The target is a SnoaL-like protein from Actinomycetota, and the chain used here may be one domain of it. The binder is a nanobody, a single antibody domain that meets its target through three loops, CDR1, CDR2 and CDR3, and sometimes through the framework between them. Every structure and every binding outcome below is computed; none has been measured in a laboratory.

Target sequence: MGDGNVGQEFLATQVQLLEAGDTAGLSQRYAEDAEFVRLDKVVRGRTGIKELFDAYLEQKPNIEQVEAVQITDDTVLYQAREQLDGREVWAVGTLVFVDGQVWRQSVAFIDR

Starting binder sequence: EVQLVESGGGLVQAGGSLRLSCVASGIILRDHFMAWYRQPPGNERDWVATIFQDGTSYADSVKGRFTVSRDNAKNTLYLQMNSLEPEDTATYYCWDLFTKIWGQGTLVTVSS

Co-folded model of the target and the binder:
């Protein structure tokens, strides 16, 4: 673990970018060839990922609580309680980092 | 109720040191993902340092000068700031990822 953990750095900054609505900033945290995998679709590349975040923010998400986090040298697993468009869900996701950027991410939104 | 209360800010000359404290209540700090942020006058809040489990991470601008730590018996998070520069002038906040609670902030002013 040298002088820092990319997952820790990412988590500290990503929540703030989401709350600020800065989808350009969010997409820059992803590799150019990143894939974002949801149960309903797969999105590739920074432009598509920015659009995915734009659409996510249209649902007026409220991250109520982050319930659990596990971090390795290159992987983050998280579980959070959210409201999306008035629905109560768990967001459960995994991120995999390469060269300081998110290379692969999955998220499942599970009705609570 | 979860509360985070920062202290230890003040006026210090360039090259000096300060130690900031963040006393937590309503959570057990050992189990939480904690971070320090700072907001320079007239600017956005910037990430400074993160501690989770036994891992720490730092923004490039403070590496080697700042150290984040905690005392689990006192439920207190610390930021040791050495070799302070005028550019470190900011209100410093502690933050808990899991609850998304911020402290009220403590002002650090570094004079030339």
């Amino acid at each position: 673990m040298g002088d820092g953990n990319v997952g820790q750095e990412f988590l500290a900054t990503q929540v703030q970018l989401l709350e600020a609505g800065d989808t350009a900033g969010l997409s820059q945290r992803y590799a150019e060839d990143a894939e974002f995998v949801r149960l309903d679709k797969v999105v590739r590349g920074r432009t598509g990922i920015k659009e995915l975040f734009d659409a996510y923010l249209e649902q007026k998400p409220n991250i109520e609580q982050v319930e659990a986090v596990q971090i390795t040298d290159d992987t983050v697993l998280y579980q959070a309680r959210e409201q999306l468009d008035g629905r109560e869900v768990w967001a459960v996701g995994t991120l995999v980092f390469v060269d300081g950027q998110v290379w692969r991410q999955s998220v499942a939104f599970i009705d609570r | 109720e979860v509360q985070l209360v920062e202290s230890g800010g003040g006026l210090v000359q360039a090259g000096g040191s300060l130690r900031l404290s963040c006393v937590a209540s309503g959570i057990i700090l050992r189990d939480h993902f904690m971070a320090w942020y700072r907001q320079p006058p007239g600017n956005e809040r910037d990430w400074v340092a993160t501690i989770f489990q036994d891992g720490t991470s730092y923004a490039d601008s403070v590496k080697g000068r700042f150290t984040v730590s905690r005392d689990n018996a006192k439920n207190t998070l610390y930021l040791q700031m050495n070799s302070l520069e005028p550019e470190d002038t900011a209100t410093y906040y502690c933050w808990d990822l899991f609850t998304k609670i911020w402290g009220q902030g403590t002002l650090v002013t570094v004079s030339s």

Residues are counted sequentially along each chain, so the nanobody's numbers differ from the usual antibody schemes.

In the model, the nanobody sits across one helix of the target and the strands beside it. The helix offers Gln8, Leu11, Ala12, Val15, Gln16 and Glu19; the strands offer Ile63, Val66, Val69 and Ile71. The binder's Phe33 in CDR1 and Phe52 in CDR2 lie against Gln8 and Ile71, with Phe33 also touching Leu11 and Ala12. In CDR3, Trp95, Leu97 and Phe98 cover Val15, Leu11, Val66 and Val69, while Lys100 pairs with Glu19. The framework adds Tyr37, Trp47 and Trp102 along the helix. Ser57, in CDR2, reaches the backbone of Asn5 in a nearby target loop.

Each trial changes one binder residue in the best design so far, called the parent sequence. A mutation is carried forward only if it is predicted to improve on that parent.

## Trial 1: asparagine in place of Phe52

Applied to this binder, asparagine in place of Phe52 is predicted to be strongly detrimental to binding the target. In the parent sequence, this CDR2 phenylalanine rests its ring on the target's Val69 and Ile71, and its backbone hydrogen-bonds to Gln8. The variant's modelled placement is too uncertain to give new contacts. A likely reason is that a small polar side chain is a poor partner for two greasy residues. The parent stays as it is.

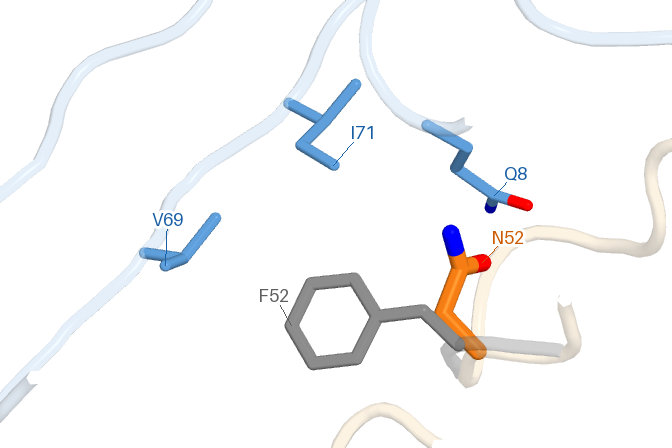
Asparagine in place of the binder's Phe52, laid onto the earlier design's pose, with target residues Gln8, Val69 and Ile71; the old side chain is gray, the new one orange and the target blue. Throughout, dashed lines are the polar contacts of just the one model drawn; the discussion ignores those that don't recur across predictions.

## Trial 2: glutamine in place of Phe52

Given glutamine in place of Phe52, the variant is expected to fall far short of the parent sequence in binding the target. The position is the same, so the contacts at stake are again Val69, Ile71 and the backbone bond to Gln8. Glutamine is longer than asparagine but just as polar, and again the model settles on no dependable pose. Extra length does not rescue the position, which suggests that polarity is the problem.

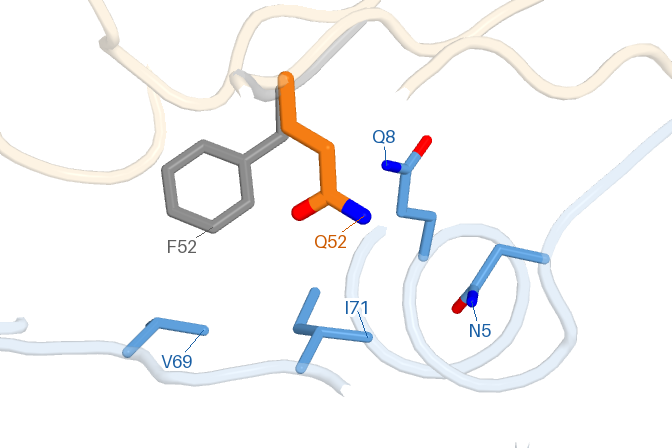
Glutamine in place of the binder's Phe52, laid onto the earlier design's pose, with target residues Asn5, Gln8, Val69 and Ile71.

## Trial 3: glutamate in place of Phe33

The affinity of the variant with glutamate in place of Phe33 is estimated to be far lower than that of the parent sequence. Phe33, in CDR1, nestles among the target's Gln8, Leu11, Ala12 and Ile71, a mostly nonpolar setting. No trustworthy arrangement emerges for the glutamate, so its own contacts remain unknown. The inference is that a negative charge is costly to place where an uncharged ring had been.

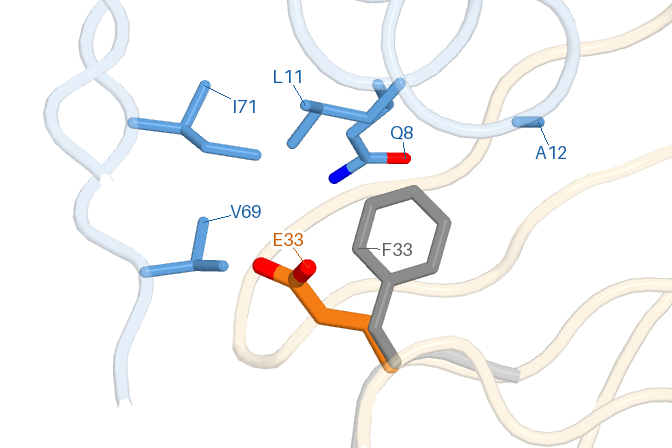
Glutamate in place of the binder's Phe33, laid onto the earlier design's pose, with target residues Gln8, Leu11, Ala12, Val69 and Ile71.

## Trial 4: arginine in place of Leu97

Once arginine in place of Leu97 is adopted, the binder is predicted to bind the target much more loosely. Leu97 belongs to CDR3 and touches Leu11, Val15 and Val66, all nonpolar target residues. The variant has no reliably predicted pose. Arginine brings a positive charge and considerable bulk to a greasy patch, which probably explains the loss. The parent sequence is still the starting design.

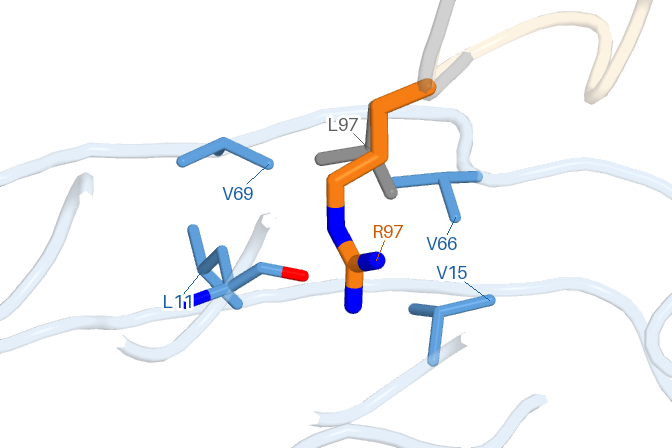
Arginine in place of the binder's Leu97, laid onto the earlier design's pose, with target residues Leu11, Val15, Val66 and Val69.

## Trial 5: aspartate in place of Gly55

Binder with aspartate in place of Gly55: a stronger predicted hit than the parent sequence. Gly55 sits in CDR2, where its backbone hydrogen-bonds to the target's Gln8. That bond survives the mutation, and the binder's nearby Thr50 gains a hydrogen bond to Gln8 as well. The aspartate side chain itself shows no contact with the target, so any benefit may come indirectly, through its neighbours. This variant becomes the new parent sequence.

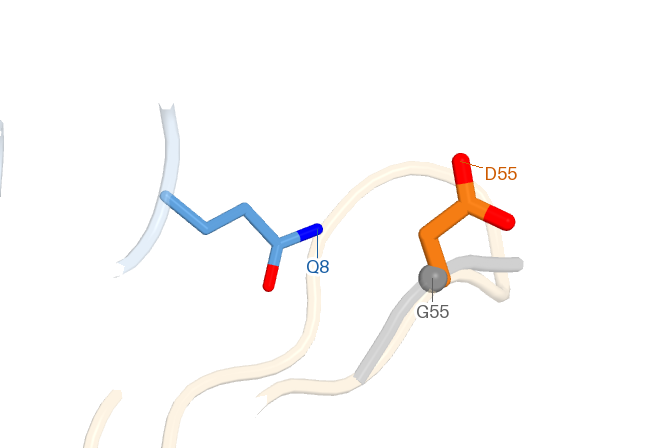
Aspartate in place of the binder's Gly55, near target residue Gln8.

## Trial 6: leucine in place of Phe98

If I had to sum up leucine in place of Phe98 in a word, it'd be worse, and by a wide predicted margin. Phe98, in CDR3, shares a backbone-to-backbone hydrogen bond with the target's Val66 and lies against Val66 and Val69. Leucine loses all of that and touches Ile63 instead. Elsewhere, the binder's Ser57 gains contact with Gln8, while Leu97 lets go of Leu11. Leucine is nonpolar too, so greasiness alone seems insufficient here; the lost hold on the strand is the likelier cause. The parent keeps Phe98.

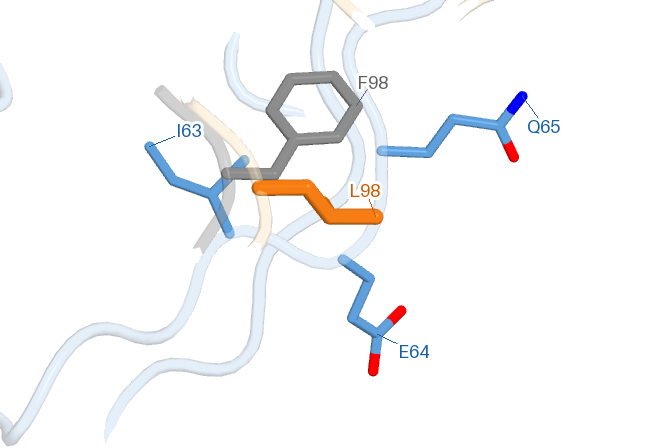
Leucine in place of the binder's Phe98, with the old binder laid onto the new pose and target residues Ile63, Glu64 and Gln65.

## Trial 7: isoleucine in place of Phe98

Applied to this binder, isoleucine in place of Phe98 is predicted to be severely detrimental to binding the target. The contacts at risk are those just described: the backbone bond to Val66 and the packing against Val66 and Val69. This time the model offers no firm pose, so their fate cannot be read directly. Like leucine, isoleucine is nonpolar but lacks an aromatic ring, and it may fill the site less well.

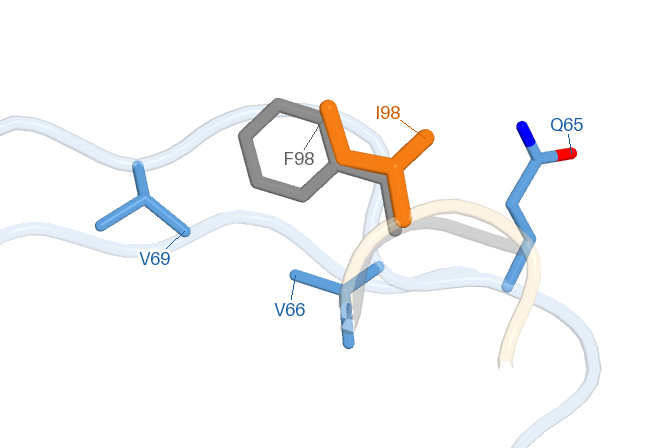
Isoleucine in place of the binder's Phe98, with target residues Gln65, Val66 and Val69.

## Trial 8: lysine in place of Phe33

Given lysine in place of Phe33, the variant is expected to fall far short of the parent sequence in binding the target. In the current parent, Phe33 still touches Gln8, Leu11 and Ile71. The lysine variant cannot be placed with confidence. Glutamate failed here with a negative charge and lysine does so with a positive one, so the objection seems to be to charge itself, not to its sign.

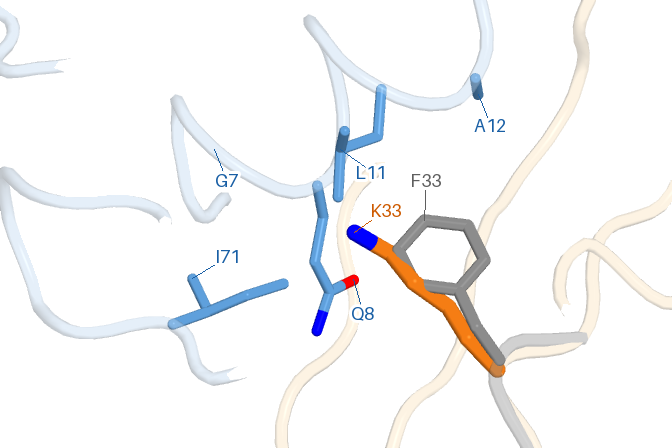
Lysine in place of the binder's Phe33, laid onto the earlier design's pose, with target residues Gly7, Gln8, Leu11, Ala12 and Ile71.

## Trial 9: tryptophan in place of Phe98

The affinity of the variant with tryptophan in place of Phe98 is estimated to be lower than that of the parent sequence. Tryptophan keeps the backbone bond to Val66 and the contact with Val69, but no longer packs against Val66. The binder's Tyr37 gains a hydrogen bond to Gln16, while Leu97 loses Leu11. The larger ring system is perhaps a little too big for the spot. The loss is plain, though smaller than with leucine or isoleucine.

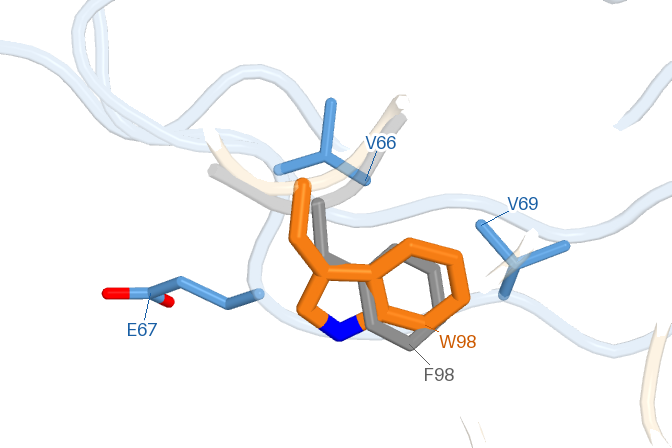
Tryptophan in place of the binder's Phe98, with target residues Val66, Glu67 and Val69.

## Trial 10: arginine in place of Phe98

Once arginine in place of Phe98 is adopted, the binder is predicted to bind the target more loosely. The backbone bond to Val66 remains, but the packing on Val66 and Val69 is gone. In exchange, the arginine side chain lies against Gln65 and Glu67 and hydrogen-bonds to the backbone of Glu67. These new polar contacts apparently do not repay the lost nonpolar ones. Phe98 stays in the parent.

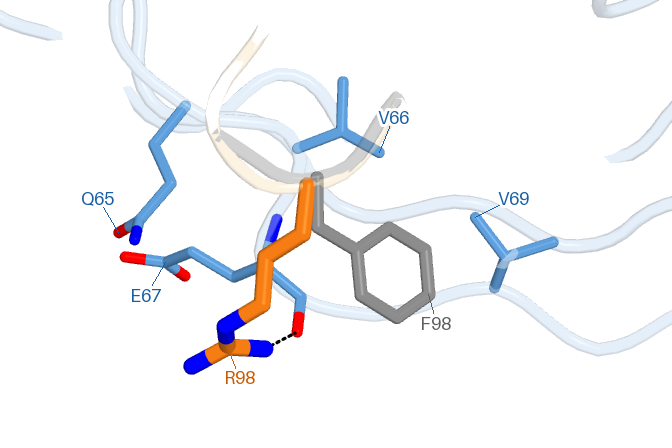
Arginine in place of the binder's Phe98, with target residues Gln65, Val66, Glu67 and Val69.

## Trial 11: tyrosine in place of Phe33

Binder with tyrosine in place of Phe33: a far weaker predicted hit than the parent sequence. This is the gentlest swap so far at the position, since tyrosine is essentially phenylalanine with a hydroxyl group added. Yet the model finds no convincing pose, and the contacts with Gln8, Leu11 and Ile71 can no longer be relied on. Perhaps the site has no good place for even one extra polar group.

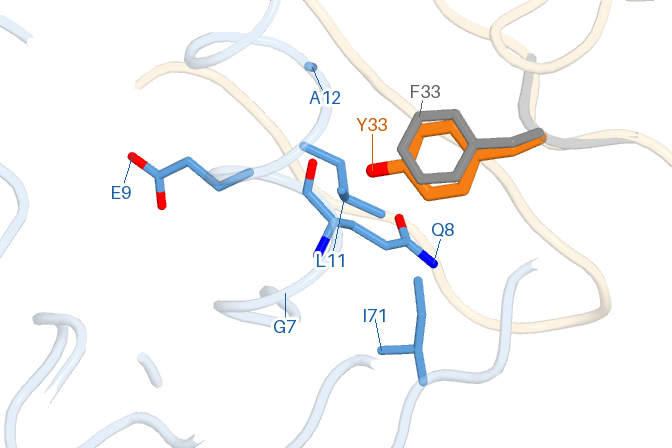
Tyrosine in place of the binder's Phe33, laid onto the earlier design's pose, with target residues Gly7, Gln8, Glu9, Leu11, Ala12 and Ile71.

## Trial 12: histidine in place of Asp55

If I had to sum up histidine in place of Asp55 in a word, it'd be worse, and far worse by prediction. In the parent sequence, the backbone of Asp55 hydrogen-bonds to Gln8. With histidine, no dependable pose emerges to show whether that bond survives. Histidine is bulkier than either glycine or aspartate, both of which are accommodated here, so size may be the difficulty. Aspartate stays in the parent.

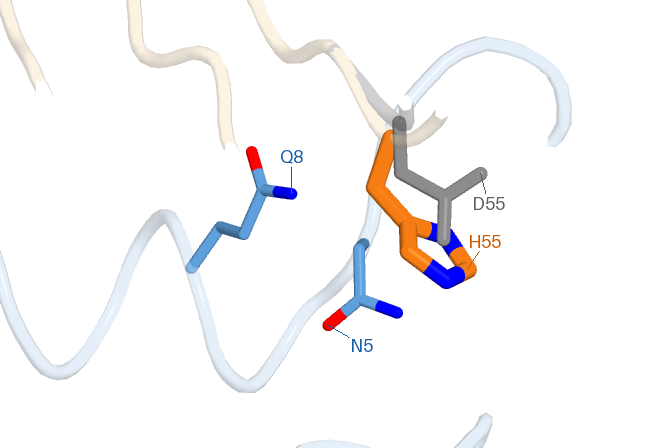
Histidine in place of the binder's Asp55, laid onto the earlier design's pose, with target residues Asn5 and Gln8.

## Trial 13: serine in place of Phe33

Applied to this binder, serine in place of Phe33 is predicted to be highly detrimental to binding the target. Serine is small and polar, and it cannot cover Gln8, Leu11 and Ile71 as the phenylalanine ring does. Its pose is again unresolved. Losing nonpolar surface is the simplest explanation, and it sits comfortably beside the failures of the charged residues and of tyrosine.

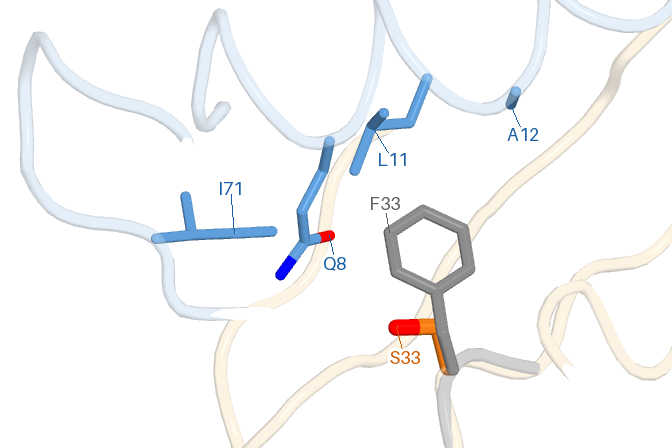
Serine in place of the binder's Phe33, laid onto the earlier design's pose, with target residues Gln8, Leu11, Ala12 and Ile71.

## Trial 14: threonine in place of Ser57

Given threonine in place of Ser57, the variant is expected to surpass the parent sequence in binding the target. Ser57, in CDR2, uses its side chain to hydrogen-bond to the backbone of Asn5. Threonine keeps that bond, adds another to Gln8, and packs against Gly4 and Gln8. It retains serine's hydroxyl and brings an extra methyl group, which plausibly supplies the added contact. This variant becomes the parent sequence, now carrying Asp55 and Thr57.

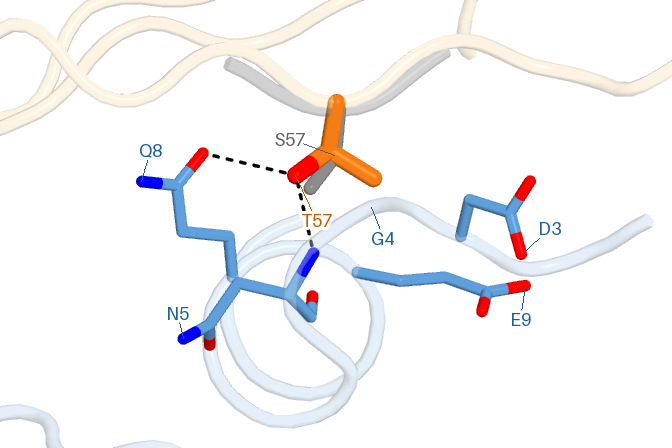
Threonine in place of the binder's Ser57, with target residues Asp3, Gly4, Asn5, Gln8 and Glu9.

## Trial 15: serine in place of Arg30

The affinity of the variant with serine in place of Arg30 is estimated to be close to that of the parent sequence. Arg30 lies in CDR1 but has no lasting contact with the target, and neither does the serine that replaces it. With nothing gained or lost at the interface, a neutral result is unsurprising. The mutation is not carried forward.

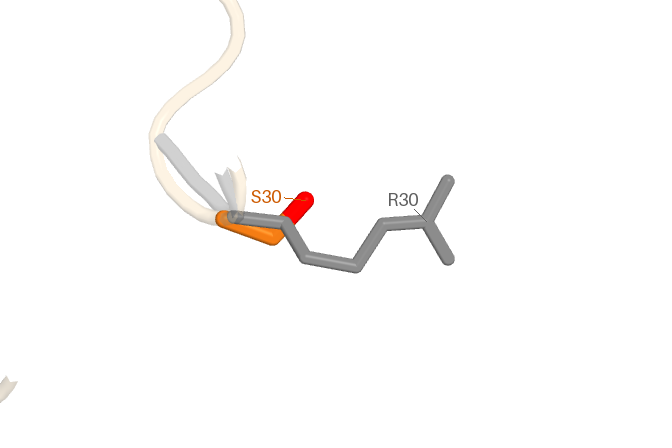
Serine in place of the binder's Arg30, with no target residue close enough to be drawn.

## Trial 16: valine in place of Thr50

Once valine in place of Thr50 is adopted, the binder is predicted to bind the target more tightly. Thr50, in CDR2, both packs against and hydrogen-bonds to Gln8; valine, similar in size but nonpolar, keeps only the packing. Other contacts vanish too: Trp47 with Thr13, Leu97 with Leu11, and the salt bridge between Lys100 and Glu19. The contacts therefore do not explain the gain. The variant nevertheless becomes the parent sequence.

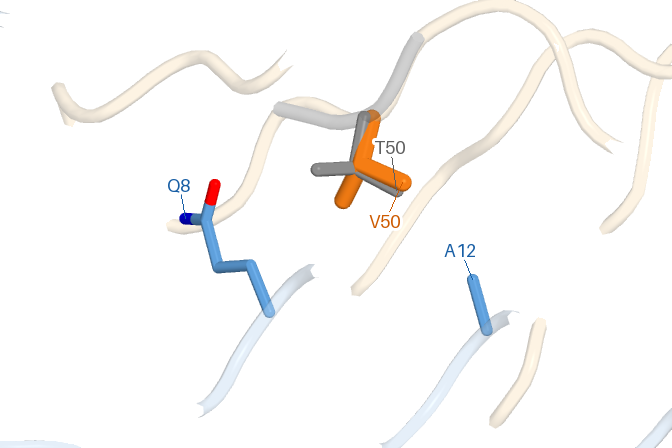
Valine in place of the binder's Thr50, with target residues Gln8 and Ala12.

## Trial 17: isoleucine in place of Val50

Binder with isoleucine in place of Val50: a comparable predicted hit to the parent sequence. Isoleucine, slightly larger and equally nonpolar, still packs against Gln8. Leu97 touches Leu11 and Val15 again, and Lys100 regains its salt bridge with Glu19. These returning contacts bring no predicted advantage, a reminder that a longer contact list is not automatically a better binder. Valine stays in the parent.

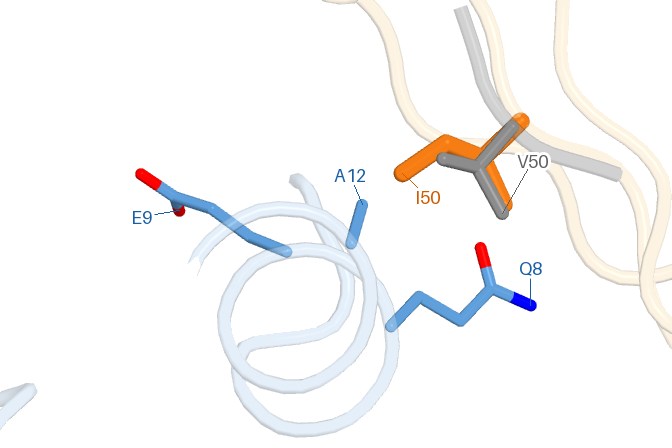
Isoleucine in place of the binder's Val50, with target residues Gln8, Glu9 and Ala12.

## Trial 18: lysine in place of Phe33

If I had to sum up lysine in place of Phe33 in a word, it'd be worse, again by a large predicted margin. The mutation is the same as in trial 8, but the parent sequence now also carries Thr57 and Val50. Phe33 still sits against Gln8, Leu11 and Ile71, and lysine still yields no reliable pose. The changed surroundings do not make a positive charge any more welcome.

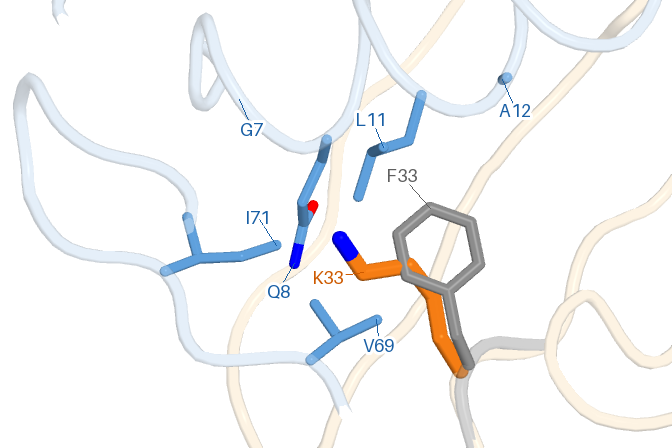
Lysine in place of the binder's Phe33, laid onto the earlier design's pose, with target residues Gly7, Gln8, Leu11, Ala12, Val69 and Ile71.

## Trial 19: phenylalanine in place of Trp95

Applied to this binder, phenylalanine in place of Trp95 is predicted to be beneficial for binding the target. Both residues, in CDR3, pack against Val15. Around the smaller ring, Tyr37 gains contact with Ala12 and Val15, and Arg45 forms a salt bridge with Glu19. Lys100, however, gives up its hydrogen bond to the backbone of Ile63 and its packing there. Perhaps the smaller aromatic lets its neighbours settle more favorably. This variant is carried forward.

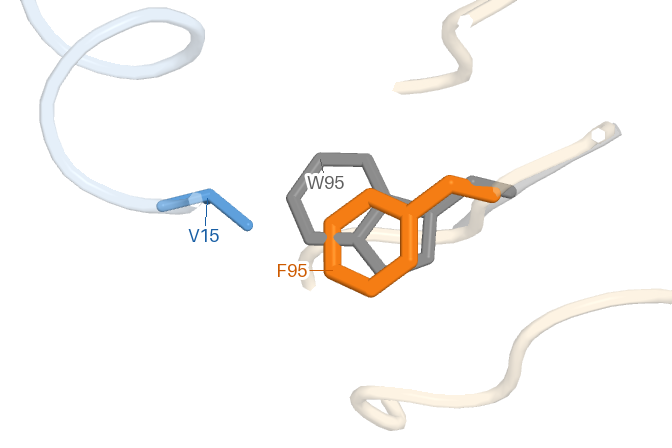
Phenylalanine in place of the binder's Trp95, with target residue Val15.

## The best design

The best design carries aspartate at 55, threonine at 57, valine at 50 and phenylalanine at 95. It is predicted to bind far better than the starting design, and its modelled interface is confident, though whether it really binds is unknown.

Final binder sequence: EVQLVESGGGLVQAGGSLRLSCVASGIILRDHFMAWYRQPPGNERDWVAVIFQDDTTYADSVKGRFTVSRDNAKNTLYLQMNSLEPEDTATYYCFDLFTKIWGQGTLVTVSS

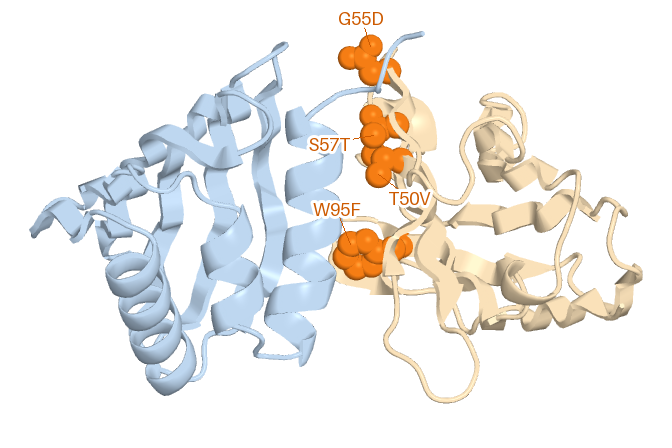
The whole final complex, with the target pale blue, the binder pale orange and the side chains that differ from the start shown as orange spheres.

## What this target wants from a binder

The predictions favor a nonpolar core with polar contacts at its edge. Position 33 is the strictest: phenylalanine sits against Gln8, Leu11 and Ile71, and glutamate, lysine, serine and even tyrosine are all predicted to be far worse. Phenylalanine is also favored at 52, against Val69 and Ile71, where asparagine and glutamine fail; other nonpolar residues are untested there. Leu97 serves the patch around Leu11 and Val66, and arginine should be avoided.

At 98, phenylalanine combines a backbone bond to Val66 with packing on Val66 and Val69. Tryptophan and arginine keep the bond yet lose ground, and leucine and isoleucine do worse still. At 95, an aromatic residue covers Val15, with phenylalanine favored over tryptophan.

Gln8 is the hub for CDR2. Valine or isoleucine suits position 50, for reasons the contacts leave unclear. Threonine at 57 serves both Gln8 and the backbone of Asn5. Aspartate is favored at 55 over glycine, while histidine is to be avoided. Glu19 can pair with a basic residue, as Arg45 does in the final model, but the predicted value of that salt bridge is uncertain, because binding improved in one trial even as a similar bridge was lost. Position 30 makes no contact and tolerates serine, so it offers little leverage.